# Designing a minibinder for an RxLR effector of Phytophthora parasitica

Target, the RxLR effector protein: MERKLDPYTLLLLAIKKQVFIDVQVAEMINSAKQDIHTGSIASKMEEAQFLKWSKDGNSDEGLSKRLGLNKAGDNLFESPMWGTWSVYVESLLKDPYESLVLVLKRTGSHEVDAVRMVNTAKLDSRTKSIAENMEELQFQKWLADGKKPRGNLQST

Starting binder, a 94-residue minibinder: GEEEFEKILEELKGNFKENLEEISEEVKEEGFDEEEITEDIKEIYEDVKEDDEDGEDEEEVVKEFAEEVKKDPAFRILLKIFKKYRDAIKKVRR

This is the structural model for those sequences.
């Protein structure tokens, strides 16, 4: 029988049982990830959270909703949870831009909306770095699709 | 009441990085207490277990987890912050 828990996952579950929900745990992790003194410890906690989400079968869309990203609208990249969601998606060996486009399509939007979000976020210093990374992934997706980007914007 | 609970929750969340730093320094000075770690793991396991199969030995599971983390300072640091947060929350709920 596989062991359902490792020690870090067990500790994460204990923290959550004390009344912290997924978003609050992610906020605590994020506050400590960027610091050289706490970053390695915070990353172990994050890995456990991602493992738990994966074992629970969270889809990209389902987790985006659990993290409140479905309510962010055009301010998606400003949300602190964007970083958490995108790193989770990468931990599943998926491309965050492709995953974003798929989530948008399933909710009645289109890739052109993702393109607009990226272009808008490039104009804001708070989100410019995120937007430039997403633009690189956007380019890589279009190359992998075997086509130059011109075909995706026919309505313009 | 509930307002006091929300204040404590926000304080614990907001101070997480600082509390982690402080506890990390404490762990560097204290060394490992393997029996304490094993007892703490057992306590946590009792709190969160819900879907264990019949025939699974709690002592065996706890021992396996303890062996994985016997000399893991990161786990001990996280365990200490968990206990601090649990104690703070229990005081408010009481």

The site was largely helical. It included a nonpolar stretch formed by target P7, Y8, L10, L11, A14 and I15, a loop bearing V19 and F20, and a more mixed surface running from Q24 to M45. The starting binder covered it with four helices. All structures and binding changes described here were predicted by computation, and none was observed experimentally.

Each candidate was built on the baseline, the best design up to that point, and compared with it. Residues belong to the binder unless identified as the target's.

## K13->Y and F82->Y

K13, on helix 1, lay against target Q24, E27 and M28, forming a salt bridge with the glutamate. F82, on helix 4, rested on target L11, A14, I15 and Q18. Once both became tyrosine, the predicted interaction was undermined, and the starting design remained the baseline.

The complex could not be placed reliably, so the new contacts were unknown. Crowding at 13 or a hydroxyl buried among nonpolar groups at 82 might have been responsible.

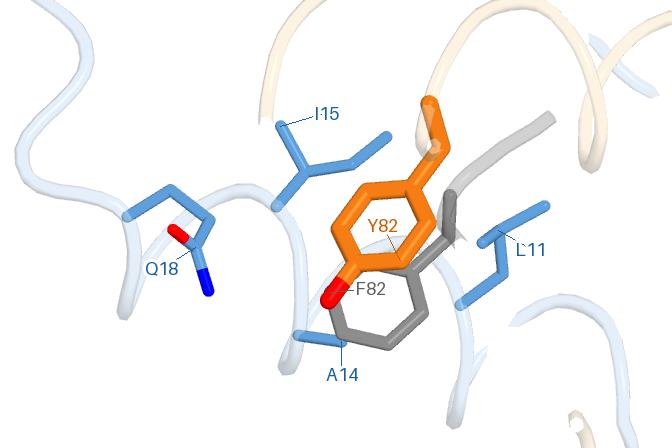
F82->Y beside target L11, A14, I15 and Q18, with the old side chain in gray, the new one in orange and target residues in blue. The close-ups each come from a single predicted structure, whose polar contacts are dashed; the description keeps to bonds found in a majority of the models.

## D51->Y, A74->G and F82->L

D51, on helix 2, had no lasting contact. On helix 4, A74 touched target K44, and F82 occupied the patch around target L11 and I15. These substitutions likely made a much tighter binder, which became the baseline.

The binder shifted on the target. Y51 reached target L13, G74 grazed target H37, T38 and I41, and L82 kept target L11 and I15. Smaller side chains may have let helix 4 settle while tyrosine covered more nonpolar surface, but no single substitution could be credited.

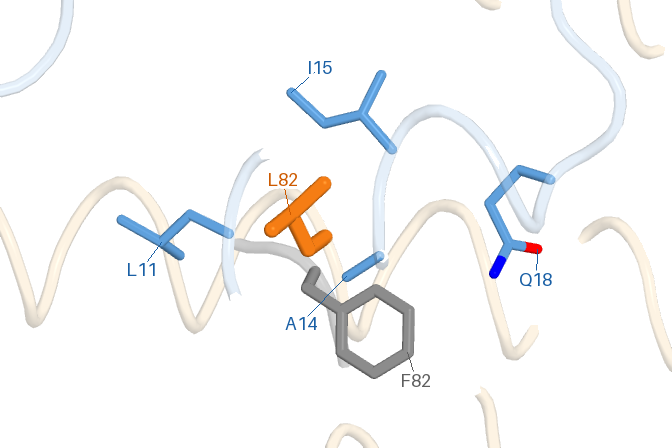
F82->L with target L11, A14, I15 and Q18.

## K13->V and S24->Q

K13 still touched target Q24 and paired with target E27, while S24, also on helix 1, only brushed target H37. With these substitutions, the predicted hold on the target tightened, and both were carried forward.

V13 nestled against target F20, Q24, E27 and M28. Binder Q24 leaned on target H37 and hydrogen-bonded to target D35. Compact nonpolar packing and the longer reach of glutamine together appeared to outweigh the lost salt bridge.

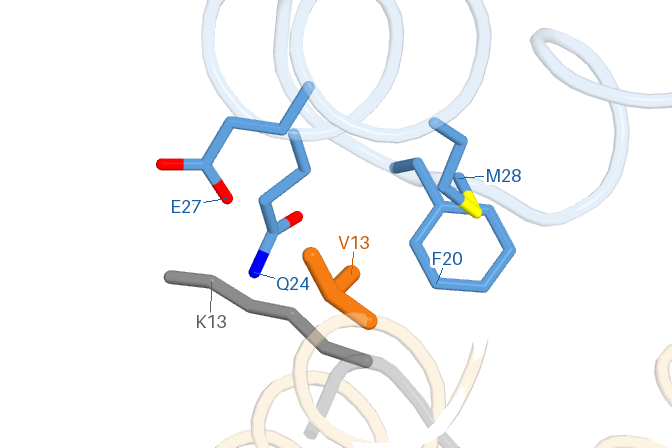
K13->V with target F20, Q24, E27 and M28.

## I8->S and V13->K

I8, on helix 1, had no regular partner on the target, whereas V13 sat between target F20, Q24, E27 and M28. In terms of predicted binding, this pair was a large step backward, and it was dropped.

S8 made no lasting contact, and K13 kept only target Q24, with a hydrogen bond. Nearby, F5 lost target V19 and L12 lost target F20. Lysine probably fitted less well than valine, and serine may also have destabilized the helix.

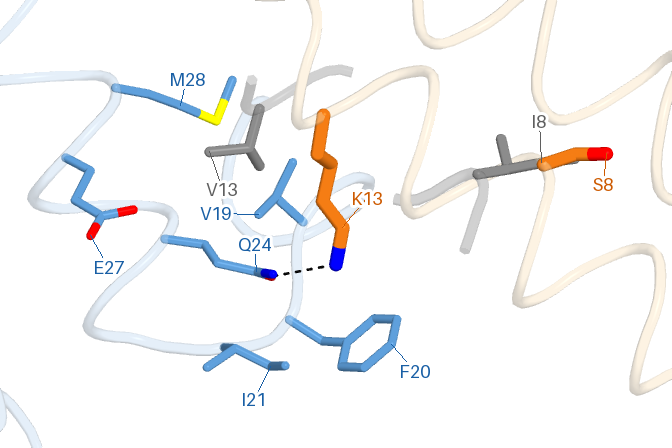
V13->K and I8->S near target V19, F20, Q24, E27 and M28.

## E50->G and R86->A

E50, on helix 2, formed a salt bridge with target K17, and R86, on helix 4, skimmed target Q18. Once both were shortened, the modelled interaction was preserved at about its previous level, so the baseline stood.

G50 lost the bridge, while A86 still skimmed target Q18. The charge pair apparently contributed little, as is common when water competes for both partners.

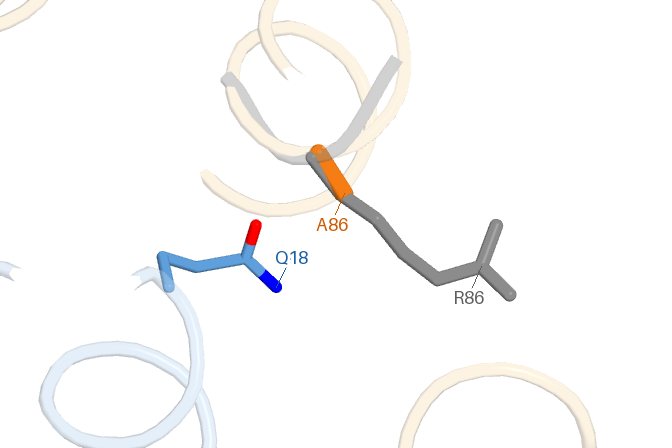
R86->A beside target Q18.

## E10->K and F75->L

E10, on helix 1, had marginal contact with target Q24. F75, on helix 4, covered target P7, Y8, L11 and I41. The substitutions likely made the binder neither tighter nor looser, and they were not kept.

The pose moved, and K10 had no lasting partner. L75 retained target P7, Y8 and L11. Binder Q24 lost its hydrogen bond to target D35, while F16 gained target A32 and M45. Such exchanges may have balanced out.

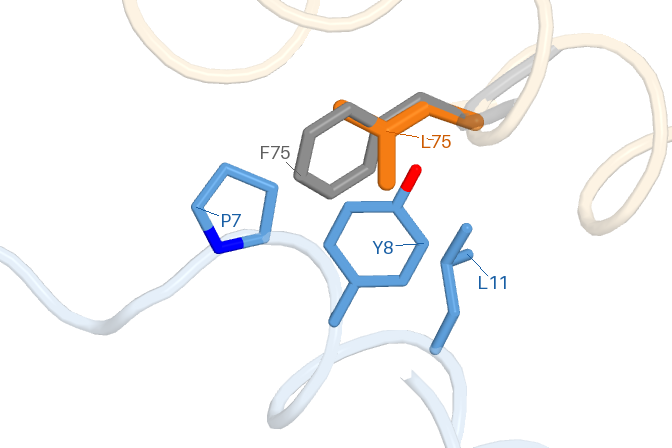
F75->L with target P7, Y8 and L11, the old binder overlaid on the new pose.

## E10->Q, E64->A and F75->L

E10 and F75 began with the same contacts as before. E64, on helix 3, touched target P7 and formed a salt bridge with target R3. With all three replaced, the computed hold was essentially unchanged, as was the baseline.

Q10 made no stable contact, and A64 only grazed target K4. L75 lay on target P7 and Y8, with a backbone hydrogen bond to the latter. Neither the ring at 75 nor the bridge at 64 seemed essential.

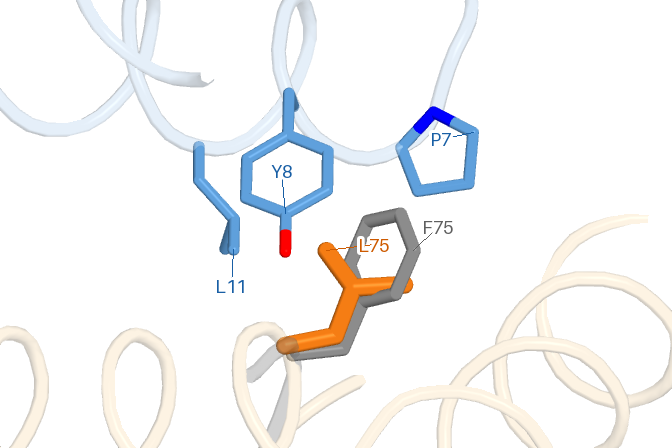
F75->L with target P7, Y8 and L11, the old binder superimposed on the new pose.

## F16->M and E64->W

F16, on helix 1, rested against target M28 and S31, and E64 met target R3 and P7. In terms of predicted binding, the pair was neither a gain nor a loss, and it was set aside.

M16 kept the same partners, suggesting that a flexible nonpolar chain could stand in for the ring. W64 lay against target D6 and P7, exchanging the salt bridge for surface contact without evident benefit.

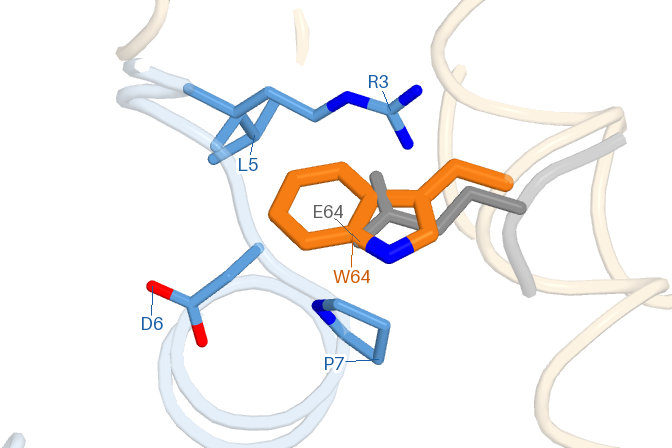
E64->W with target R3, L5, D6 and P7.

## V13->K and L82->F

V13 contacted target F20, Q24, E27 and M28. L82 touched target L11 and I15 and made a backbone hydrogen bond to target Q18. Once both starting residues were restored, the predicted interaction was undermined, and the baseline was retained.

K13 reached only target Q24. F82 kept target L11 and I15 and added target M45, but lost the hydrogen bond. This second decline involving lysine supported a preference for valine at 13, although phenylalanine may have shared the blame.

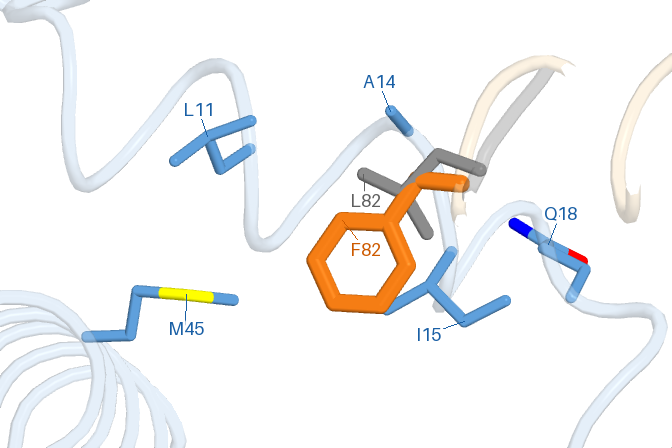
L82->F with target L11, A14, I15, Q18 and M45.

## K17->P, E56->Q and G74->S

Binder K17, on helix 1, had no persistent contact. E56, in a loop, hydrogen-bonded to the backbone of target L5, and G74 lay lightly against target H37, T38 and I41. These substitutions likely made a far looser binder and were discarded.

No dependable arrangement of the complex emerged. Proline, which cannot donate a backbone hydrogen bond, may have kinked helix 1, though the other substitutions could also have contributed.

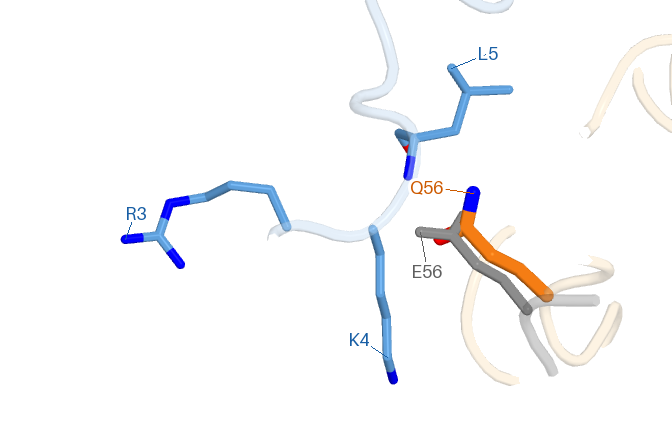
E56->Q near target R3, K4 and L5.

## E64->N and E68->N

Both glutamates, on helix 3, touched target P7, and E64 also paired with target R3. With asparagine at both positions, the predicted hold was about the same, and the baseline stayed.

N68 remained against target P7, while N64 only brushed it. Negative charge appeared dispensable here, consistent with the alanine and tryptophan tried at 64.

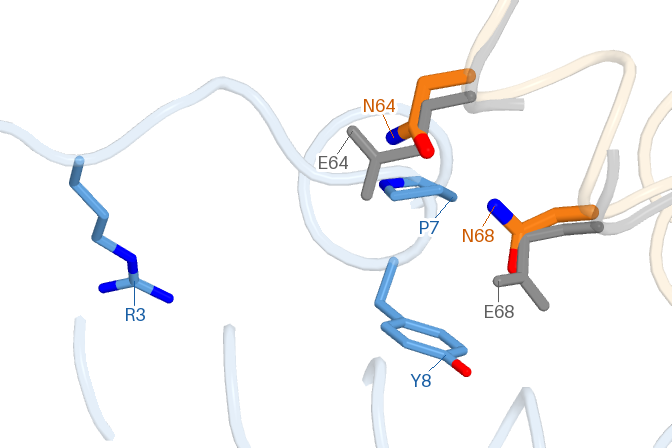
E64->N and E68->N near target R3, P7 and Y8.

## Q24->L and L78->F

Binder Q24 touched target H37 and hydrogen-bonded to target D35. L78, on helix 4, met target L11, T38 and I41. For modelled binding, the pair brought neither gain nor loss and was not adopted.

L24 kept target H37 but could not form the hydrogen bond. F78 extended its reach to target A32, A42 and M45, while I44 lost target A14 and I77 lost target H37. The added packing may simply have offset those losses.

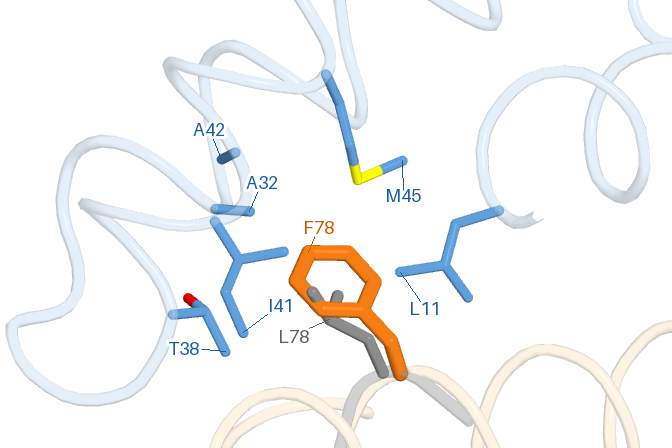
L78->F with target L11, A32, T38, I41, A42 and M45.

## E21->K and G55->Y

Neither E21, on helix 1, nor G55, in the loop after helix 2, had a lasting contact. Once both were replaced, the predicted interaction was strengthened, and this candidate became the baseline.

K21 formed a salt bridge with target D35, near which the starting design had placed a like charge. Y55 lay across target R3, L5 and L13. In addition, binder K17 hydrogen-bonded to target Q34, and the backbone of D54 paired with that of target R3. Charge matching and a better-anchored loop were both plausible contributors.

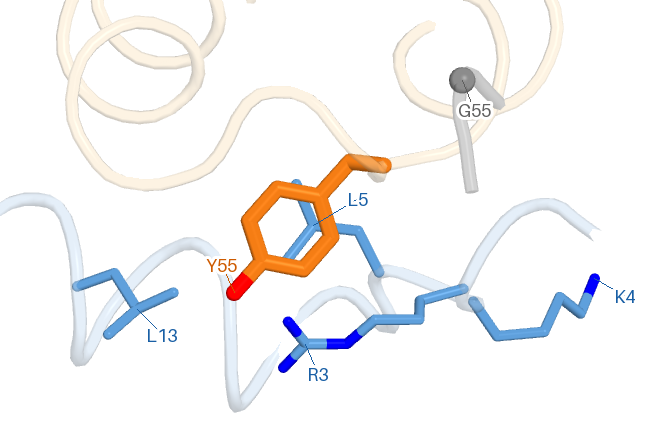
G55->Y with target R3, K4, L5 and L13, the old binder overlaid on the new pose.

## L12->Q and F75->M

L12, on helix 1, rested on target F20, and F75 covered target P7, Y8, L11 and I41. The substitutions likely made the binder much looser than the baseline, so they were dropped.

Q12 left target F20, whereas M75 kept all of phenylalanine's partners. D54 and Y55 also lost target R3. Since leucine had been tolerated at 75, the polar residue at 12 was the likelier cause, though it was not tested alone.

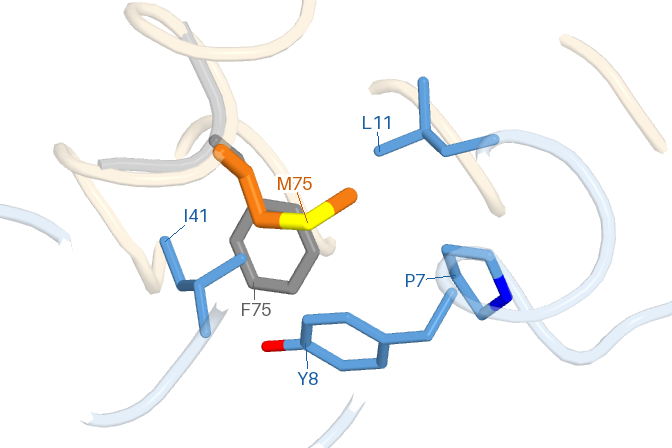
F75->M with target P7, Y8, L11 and I41.

## K17->A and Y85->M

Binder K17 hydrogen-bonded to target Q34, and Y85, on helix 4, lay against target F20 and M28. With these substitutions, the predicted hold loosened sharply, and the baseline was kept.

A17 lost the hydrogen bond and only grazed target S31, while M85 retained tyrosine's partners. On helix 2, I44 lost target L10 and A14, and Y45 lost target L5. The local changes did not readily explain those distant losses or the size of the decline.

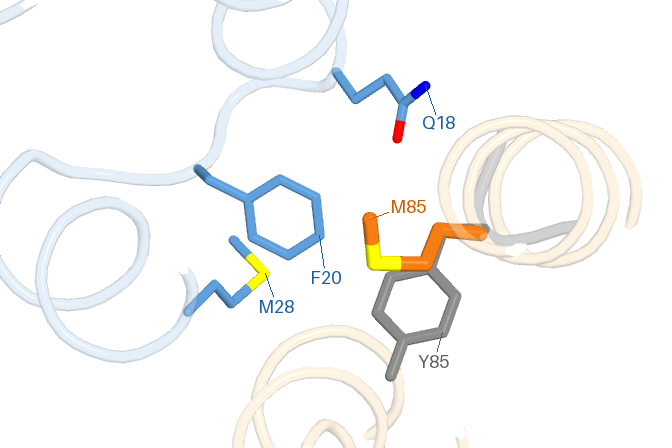
Y85->M with target Q18, F20 and M28.

## The resulting design

The best design carried K13->V, E21->K, S24->Q, D51->Y, G55->Y, A74->G and F82->L. It was predicted to bind far better than the starting design, through a confidently modelled interface.

Its sequence: GEEEFEKILEELVGNFKENLKEIQEEVKEEGFDEEEITEDIKEIYEDVKEYDEDYEDEEEVVKEFAEEVKKDPGFRILLKILKKYRDAIKKVRR

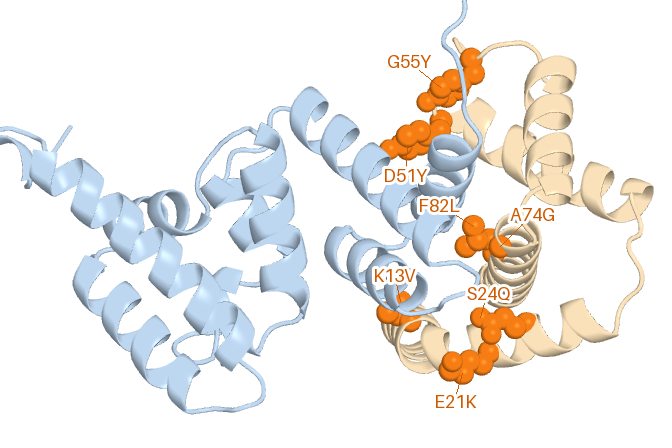
The whole final complex, with the target in pale blue, the binder in pale orange and side chains that differ from the start as orange spheres.

## What this target wants from a binder

The predictions favored broad nonpolar coverage, although grouped substitutions left every individual preference an inference. Around target F20 and M28, they favored leucine at 12, compact valine at 13, phenylalanine or methionine at 16, and tyrosine at 85. The stretch from target P7 to I15 was covered by I44, V48 and F65, together with phenylalanine or leucine at 75 and 78, and leucine at 82. The gains also came with glycine at 74 and with tyrosines at 51 and 55, the latter lying across target L5 and L13.

Among polar contacts, the predictions favored lysines at 17 and 21, facing target Q34 and D35. Glutamine at 24 could also reach target D35, but its hydrogen bond appeared replaceable. Positions 10, 50, 64, 68 and 86 tolerated change without predicted benefit.

The computed losses argued against proline within helix 1, polar replacements at 8 and 12, lysine or tyrosine at 13, aromatic rings at 82, and replacing K17 and Y85 together.